The target was a histidine kinase from Actinomycetes, possibly a single domain of it: MPVRLDVEVTARPSAGVEAVAYFVVSESLTNIAKHARATCAEVSVRTVGGLLSIRVVDDGVGGAGEKHGSGLRGLRQRVAAVDGVLTLDSPVGRGTSIEVELPCE

The starting binder was an antibody Fv: VH: EVQLVQSGAEVKKPGESLKISCKGSGYKKKVDYIGWVRQMPGKGLEWMGIIGLRNSETRYSPSFQGQVTISADKSISTAYLQWSSLKASDTAMYYCARFEGLQSREKKEIWGQGTMVTVSS VL: DIQMTQSPSTLSASVGDRVTITCRASQSIFSYLAWYQQRPGKAPKLLIYKASSLASGVPSRFSGSGSGTEFTLTISSLQPDDFATYYCQHGFTIFDPRTFGQGTKVEIK

Modelled complex:
Amino acid sequence: MPVRLDVEVTARPSAGVEAVAYFVVSESLTNIAKHARATCAEVSVRTVGGLLSIRVVDDGVGGAGEKHGSGLRGLRQRVAAVDGVLTLDSPVGRGTSIEVELPCE
Amino acid sequence: EVQLVQSGAEVKKPGESLKISCKGSGYKKKVDYIGWVRQMPGKGLEWMGIIGLRNSETRYSPSFQGQVTISADKSISTAYLQWSSLKASDTAMYYCARFEGLQSREKKEIWGQGTMVTVSS
Amino acid sequence: DIQMTQSPSTLSASVGDRVTITCRASQSIFSYLAWYQQRPGKAPKLLIYKASSLASGVPSRFSGSGSGTEFTLTISSLQPDDFATYYCQHGFTIFDPRTFGQGTKVEIK
């Protein structure tokens, strides 16, 4: 399954934000590998408007939610710890989109 | 209530400069973005570009890069669209829209009322 | 660049009709598709985001579907206020390049 990378980071975030970003990408890709049955996925990481913007999206089966495991709850907790915002959109049969905004000093 | 108020209609001649404004109320501190859209008479919507109010970072649509300047004054919650030398083809309605972070446009989008710019000799 | 093509360009309909508008992307945009309504002389209004999610305050007669390269806006029972022009719009984030379809004008029959 191809994964497209779109990375445009113009300033290095703090170590704490960087660690959260790595965790978000790593955990999201693991979820795709285990659950999505996707044919295509994309990872985007950009510094934009004073934020580190992360997007992981796939065209898989969807239906992901907080009741599916502590992985998503863990993502939300880590993102919140650095004052970030996480949005999950995973309608059944329509793939999964995880979007994260982290403040970038 | 958050509102966007755009400056009034403009009638200009080719070669003149122009700066139109989009002023918001109810400013939020975290992240706000103002985008600009052009609509030529009888035509569809065209994305021009966007500015982040926190650090004035701008991104232009390729067809508008170098054609206009998008700027902001965050102390008064105002974004600007500016031409150094207007052309007749700049005759259009110009809308601004406000976004809050990546997700704001998905729940609430606030649009200005539009500024009609007419450029004729 | 991703190009968005709407069909039809113009549609004649009566109050109460079911109306369907389609939007095609030149390559997969997953579900990153929005639908806008614009009445004459008014600013655009967001109807649908992320292909199928209804924006705040939008009547339930509006619905969106599709993913990948083909998307549909449906108005289940056309009302007098729905005679307007509809645009699809692609953008991954607010800072990514954005592309509007050319528009579909819904006119009274």
């Amino acid at each position: 399954m191809p994964v497209r990378l779109d990375v445009e980071v113009t300033a290095r975030p703090s170590a704490g934000v960087e660690a959260v970003a790595y965790f978000v990408v790593s955990e999201s890709l693991t979820n795709i590998a285990k659950h999505a049955r996707a044919t295509c996925a994309e990872v985007s990481v950009r510094t934009v408007g004073g934020l580190l913007s992360i997007r992981v999206v796939d065209d898989g089966v969807g239906g992901a939610g907080e009741k599916h495991g502590s992985g998503l709850r863990g993502l939300r907790q880590r993102v919140a710890a650095v004052d970030g915002v996480l949005t999950l959109d995973s309608p059944v049969g329509r793939g999964t989109s995880i979007e994260v905004e982290l403040p970038c000093e | 209530e958050v509102q966007l108020v755009q400056s009034g209609a403009e009638v200009k001649k080719p070669g003149e400069s122009l700066k139109i404004s989009c002023k918001g109320s109810g400013y939020k501190k975290k992240v706000d973005y103002i985008g600009w859209v052009r609509q030529m008479p009888g035509k569809g919507l065209e994305w021009m570009g966007i500015i982040g109010l926190r650090n004035s970072e701008t991104r232009y649509s390729p067809s508008f890069q170098g054609q206009v300047t998008i700027s902001a004054d965050k102390s008064i919650s105002t974004a600007y669209l500016q031409w150094s030398s207007l052309k007749a083809s700049d005759t259009a309605m110009y809308y601004c829209a406000r976004f809050e972070g990546l997700q704001s446009r998905e729940k609430k989008e606030i649009w200005g009322q539009g500024t009609m710019v007419t450029v004729s000799s | 660049d991703i190009q968005m093509t709407q069909s039809p360009s113009t549609l004649s309909a009566s109050v109460g009709d079911r109306v369907t508008i389609t939007c095609r992307a030149s390559q997969s945009i997953f579900s990153y598709l929005a639908w806008y309504q614009q009445r004459p002389g008014k600013a655009p209004k967001l109807l649908i985001y992320k292909a199928s999610s209804l924006a705040s305050g939008v009547p339930s007669r509006f619905s969106g579907s599709g993913s990948g390269t083909e998307f549909t806006l449906t108005i289940s029972s056309l009302q007098p206020d729905d005679f307007a022009t509809y645009y699809c719009q692609h953008g991954f984030t607010i800072f990514d390049p954005r592309t509007f379809g050319q528009g579909t004008k819904v006119e009274i029959k």

The site lay mainly on the target's strands, where charged residues such as Glu8, Arg46, Arg55, Glu99 and Glu101 sat among the nonpolar Val48, Leu51 and Val57. Binder residues are marked VH or VL and numbered sequentially along each chain; unmarked residues are the target's. All structures were modelled, so every effect on binding should be read as a prediction. Each design was compared with the template, the best sequence up to that point.

With glutamate in place of VH Leu102, in CDR-H3, computed binding went down sharply. The leucine had rested against Glu101 and hydrogen-bonded to it through its backbone. The variant could not be placed reliably, although an acid so near Glu99 and Glu101 may have been unfavorable.

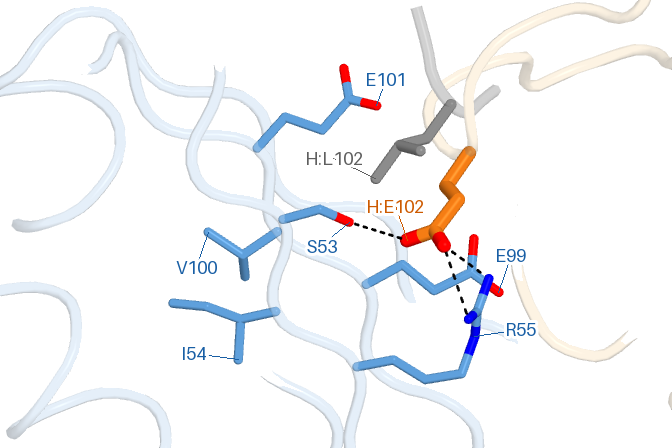
Glutamate in place of VH Leu102 near Arg55, Glu99 and Glu101, with the old side chain gray, the new one orange and the target's residues blue. In every panel, a dashed line is a polar contact in that particular model; the text counts only contacts that most of the models share.

Asparagine in place of VL Tyr32, together with threonine in place of VL Lys50, reduced predicted binding. The tyrosine had lain against Arg55, Val57 and Glu99 and hydrogen-bonded to Ser97 and Glu99, while the lysine formed a salt bridge with Glu99. No dependable pose emerged, and the loss could not be assigned to either substitution.

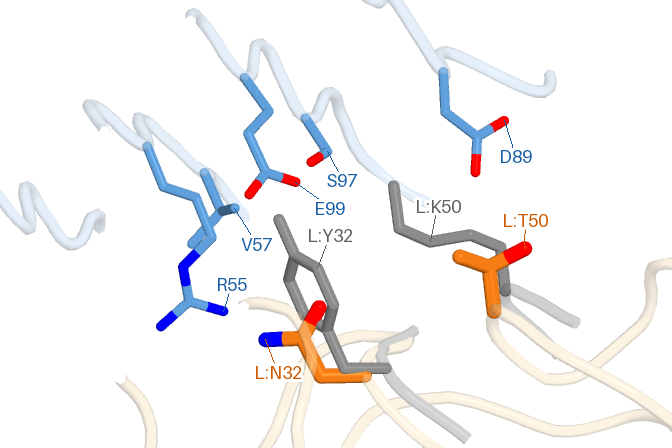
Asparagine in place of VL Tyr32 and threonine in place of VL Lys50, with Arg55, Val57, Ser97 and Glu99.

Glutamine in place of VH Asn55, in CDR-H2, left predicted binding unchanged. The longer amide kept the contact with Gly49 and reached Gly50 too, but covering more of this glycine loop apparently added little.

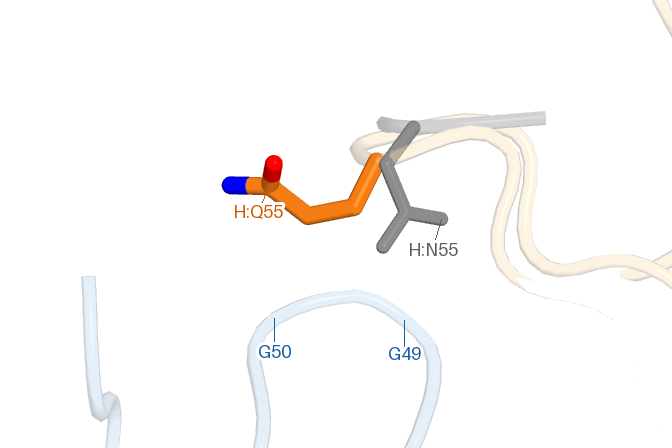
Glutamine in place of VH Asn55 beside Gly49 and Gly50.

The design with asparagine in place of VL Asp96, in CDR-L3, ranked level with the template. Salt bridges to Arg46 and Arg55 gave way to a hydrogen bond with Asp6 and packing against Arg46. Either these compensated, or the charge had contributed little.

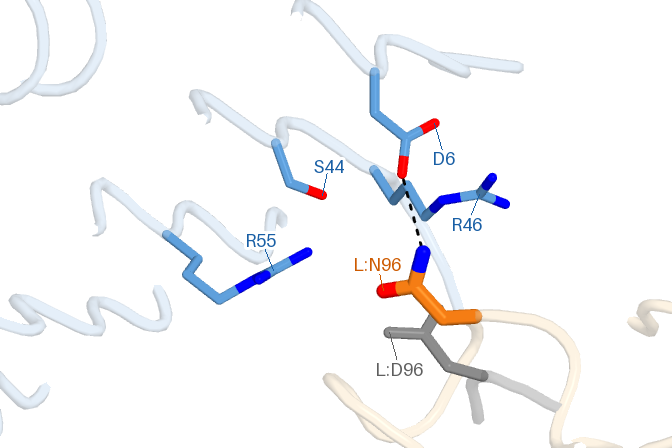
Asparagine in place of VL Asp96 among Asp6, Ser44, Arg46 and Arg55.

Isoleucine in place of VH Tyr33, combined with glutamate in place of VH Leu102, left computed binding about where it was. The tyrosine had only grazed Val48, Gly49 and Leu51, and the isoleucine just brushed Val48. The glutamate lost the leucine's hold on Glu101 and sat near the like charge of Glu99. The contacts did not explain why a substitution so costly alone was tolerated here, so repulsion could not be the whole story.

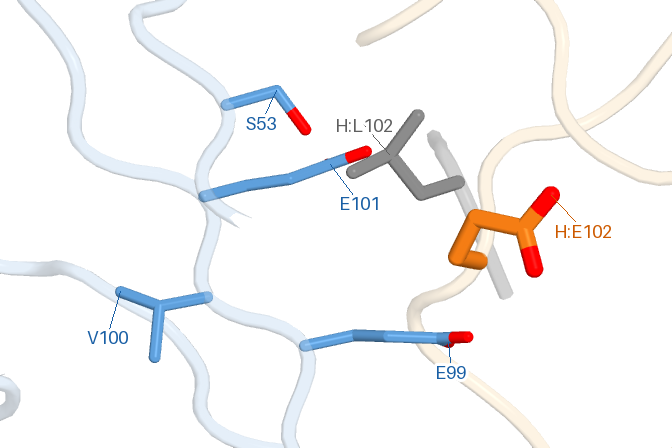
Glutamate in place of VH Leu102 with Ser53, Glu99, Val100 and Glu101.

With methionine in place of VH Leu102, the modelled interaction got weaker. Methionine preserved the packing and backbone hydrogen bond at Glu101 and also touched Glu99, so no lost contact accounted for the decline. Leucine's branched, less flexible side chain may simply have fitted better.

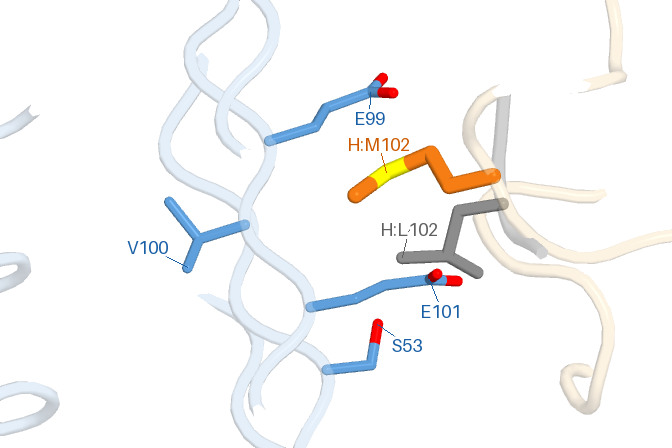
Methionine in place of VH Leu102 with Ser53, Glu99, Val100 and Glu101.

Leucine in place of VL Phe30, in CDR-L1, decreased predicted affinity steeply. The ring had covered a patch formed by Cys40, Ala41, Glu42, Val57, Asp58 and Asp59, and the variant had no trustworthy pose. Since leucine is also hydrophobic, the ring's size and flat face were probably what mattered.

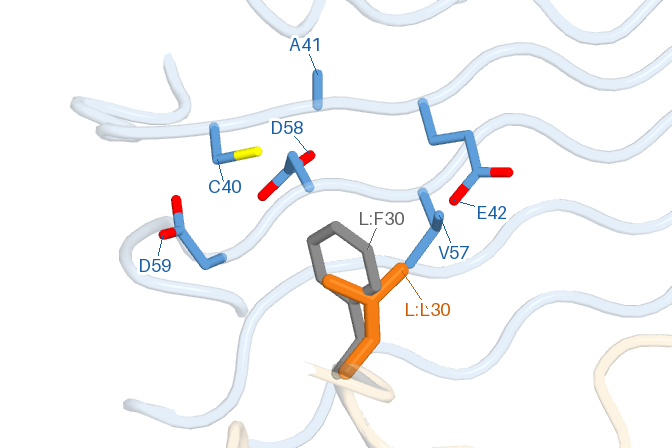
Leucine in place of VL Phe30, laid onto the earlier design's pose, with Cys40 to Glu42 and Val57 to Asp59.

A design with lysines in place of both VH Arg59 and VH Leu102 ranked far lower. The arginine had paired with Glu8, despite lying near Arg46, and the leucine had leaned on Glu101. Lysine might have suited either acidic partner, yet the complex could not be modelled with confidence, and the two effects could not be separated.

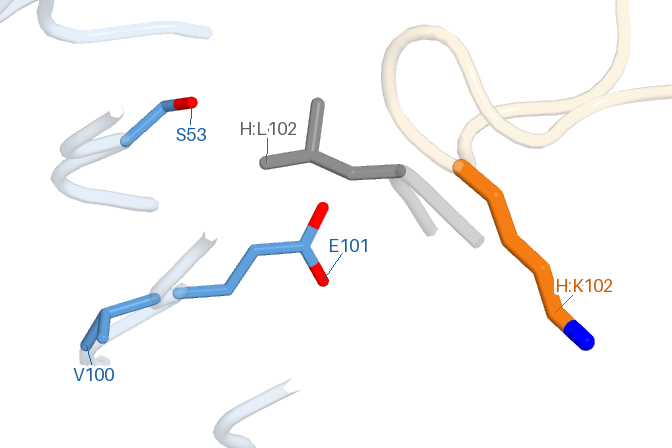
Lysine in place of VH Leu102 near Ser53, Val100 and Glu101.

Aspartate in place of VH Glu57, along with threonine in place of VH Gly101, improved predicted binding. The shorter acid kept the contact with Val48 and the hydrogen bond to the Gly49 backbone, and now packed against Gly49 as well. Where glycine had hardly touched Glu101, threonine supplied a side chain against Leu51. Elsewhere, VH Leu102 reached Glu99, VL Tyr32 hydrogen-bonded to Arg55 and the VL Gly66 backbone to Arg94, while VL Lys50 lost its bridge to Glu99. A closer fit around Val48 and Leu51 was a plausible cause, though neither substitution was tested alone. Both were carried into the new template.

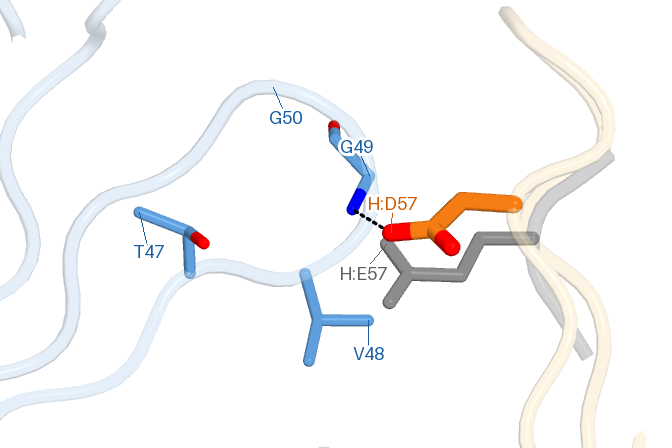
Aspartate in place of VH Glu57 beside Thr47, Val48, Gly49 and Gly50.

Glycine in place of VH Gln103 made no real difference to computed binding. In this template the glutamine lay against Val85, whereas the glycine only skimmed Glu101. The side chain therefore seemed dispensable, and the template stayed as it was.

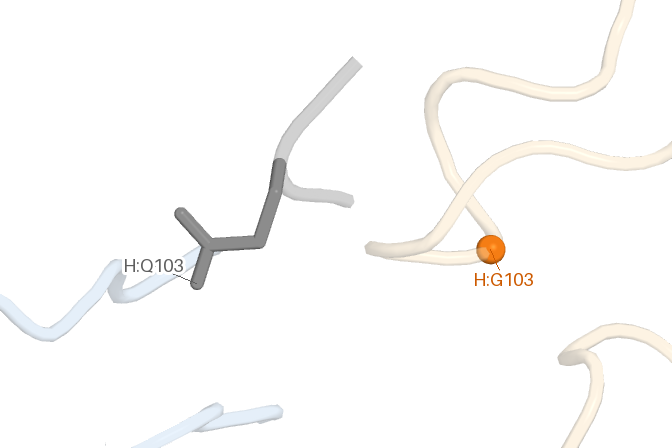
Glycine in place of VH Gln103, with the old binder laid onto the new pose and no target residue close enough to draw.

When arginine stood in place of VL Pro97, predicted affinity increased. The proline had scarcely met Arg46, and the arginine made no persistent target contact in this model. The new hydrogen bonds were elsewhere, from VH Tyr33 to the Val48 backbone and from VH Arg59 to the Glu8 backbone. The benefit may have been indirect, perhaps because removing proline let CDR-L3 settle differently. This design became the template.

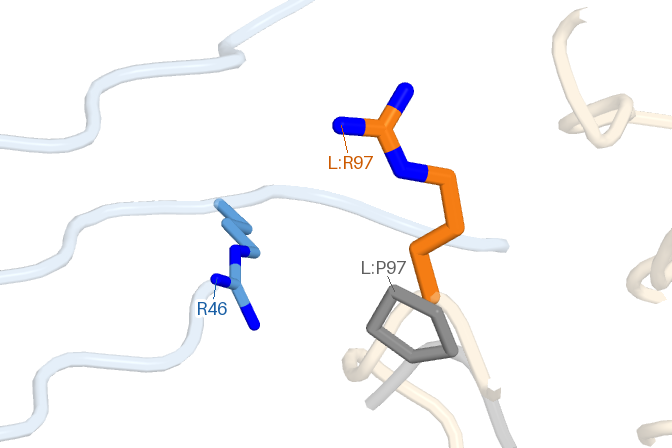
Arginine in place of VL Pro97 near Arg46.

With isoleucine in place of VL Phe95, the modelled interaction got stronger. The ring had by then spread over Arg46, Thr47, Val48, Leu51, Ser53 and Glu101. Isoleucine kept the backbone hydrogen bond to Arg46 but nestled against Ser44, Arg46, Ser53, Ile54 and Arg55, suggesting that a compact branched side chain fitted better between these strands. VL Thr93 gained a hydrogen bond to Arg55, and VH Arg59 traded its bond to the Glu8 backbone for one to Thr10. The isoleucine was carried forward, even though VL Asp96 lost its bridge to Arg46 and VH Arg59 again lay near that like charge.

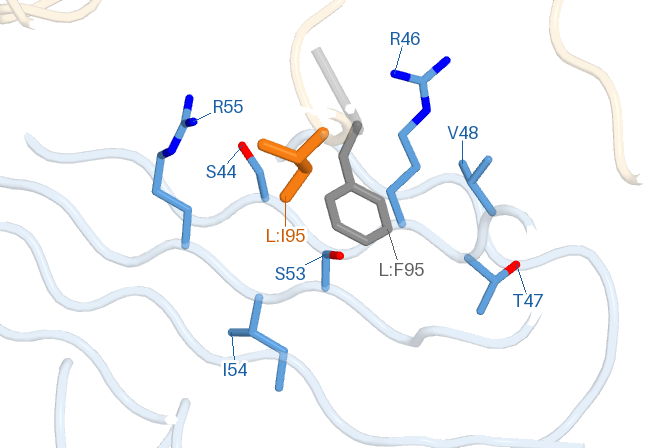
Isoleucine in place of VL Phe95 with Ser44, Arg46 to Val48 and Ser53 to Arg55.

Serine in place of VL Thr93 left predicted affinity essentially unchanged. The hydrogen bond to Arg55 went, leaving only glancing contact with Arg55 and Glu99. Possibly offsetting this, VL Lys50 paired with Glu99, VL Ile94 met Leu51 and VH Arg59 packed against Arg46.

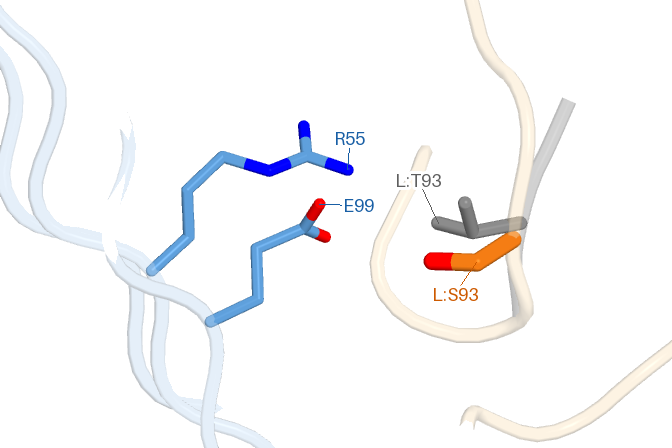
Serine in place of VL Thr93 near Arg55 and Glu99.

With proline in place of VH Thr101, computed binding held steady. Both residues rested on Leu51, and VH Arg59 picked up a hydrogen bond to Thr47. A small side chain against Leu51 evidently served without a hydroxyl. The template kept threonine.

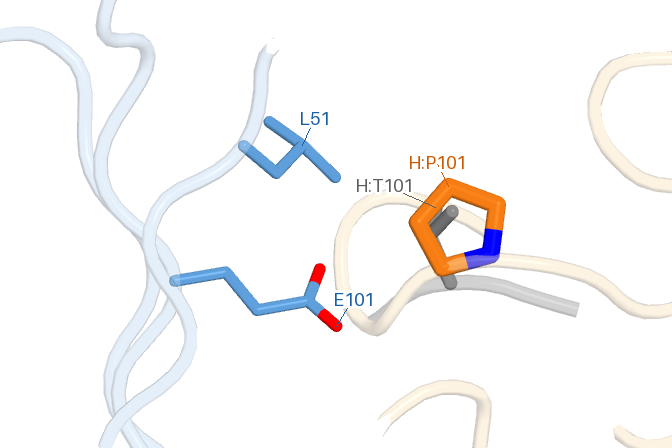
Proline in place of VH Thr101 with Leu51 and Glu101.

Tyrosine in place of VH Asn55, paired with isoleucine in place of VL Arg97, ranked lower. Like glutamine earlier, the tyrosine extended the Gly49 contact to Gly50. In the current template the arginine formed salt bridges with Asp6 and Glu8, although close to Arg46, whereas isoleucine found no lasting partner. Hydrogen bonds from VH Arg59 to Thr10 and Thr47 and from VL Thr93 to Arg55 also disappeared, while VH Arg59 packed against Arg46 and VL Phe92 against Glu99. The lost salt bridges were a likely cause, but the tyrosine could not be excluded.

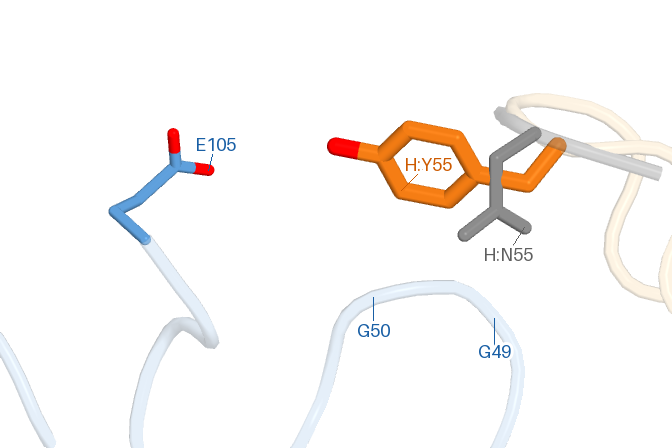
Tyrosine in place of VH Asn55 near Gly49, Gly50 and Glu105.

Threonine in place of VL Tyr32 left the modelled interaction about as strong as before. The tyrosine had hydrogen-bonded to Arg55, Ser97 and Glu99 and covered Val57, while threonine merely brushed Arg55, and VL Lys50 lost a salt bridge with Asp89. The contacts did not explain this tolerance, which cautioned against blaming the earlier VL Tyr32 and Lys50 result on the tyrosine alone.

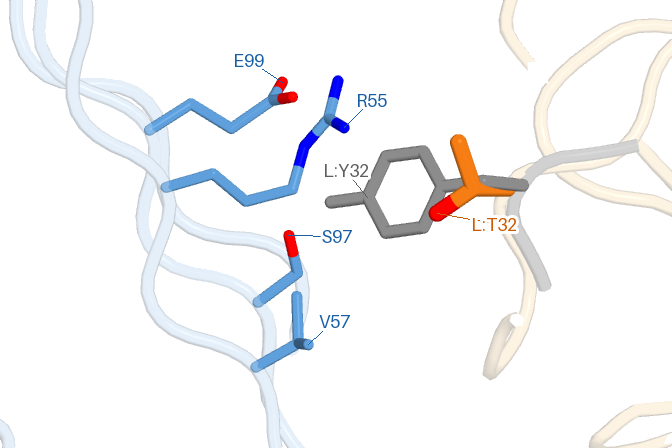
Threonine in place of VL Tyr32 with Arg55, Val57, Ser97 and Glu99.

The best design overall carried VH Asp57, VH Thr101, VL Ile95 and VL Arg97. It had a confidently modelled interface and ranked far higher than the starting antibody.

Its sequence was: VH: EVQLVQSGAEVKKPGESLKISCKGSGYKKKVDYIGWVRQMPGKGLEWMGIIGLRNSDTRYSPSFQGQVTISADKSISTAYLQWSSLKASDTAMYYCARFETLQSREKKEIWGQGTMVTVSS VL: DIQMTQSPSTLSASVGDRVTITCRASQSIFSYLAWYQQRPGKAPKLLIYKASSLASGVPSRFSGSGSGTEFTLTISSLQPDDFATYYCQHGFTIIDRRTFGQGTKVEIK

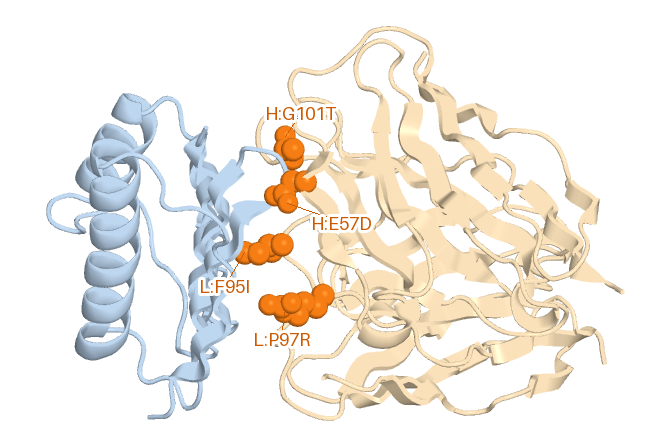
The final complex, with the target pale blue, the binder pale orange and the side chains that differ from the start as orange spheres.

Against this target, the predictions favored nonpolar side chains of particular shapes: an aromatic ring at VL 30 over the patch around Ala41 and Val57, a branched isoleucine at VL 95 between Arg46 and Arg55, and leucine at VH 102 against Glu101. They also favored aspartate at VH 57 by the Gly49 loop together with a small residue at VH 101 on Leu51, where threonine or proline served. Arginines at VL 97 and VH 59 faced the acidic Asp6 and Glu8 region, although the contribution of VH 59 was never isolated. VL 32, 93 and 96 and VH 55 and 103 each tolerated a substitution, so a visible contact did not always mean a needed one. The changes to avoid, on these predictions, were leucine at VL 30, methionine or a charge at VH 102 (glutamate was tolerated only alongside VH Ile33), and the paired substitutions that shortened VL Tyr32 and Lys50 or removed VL Arg97 while enlarging VH Asn55.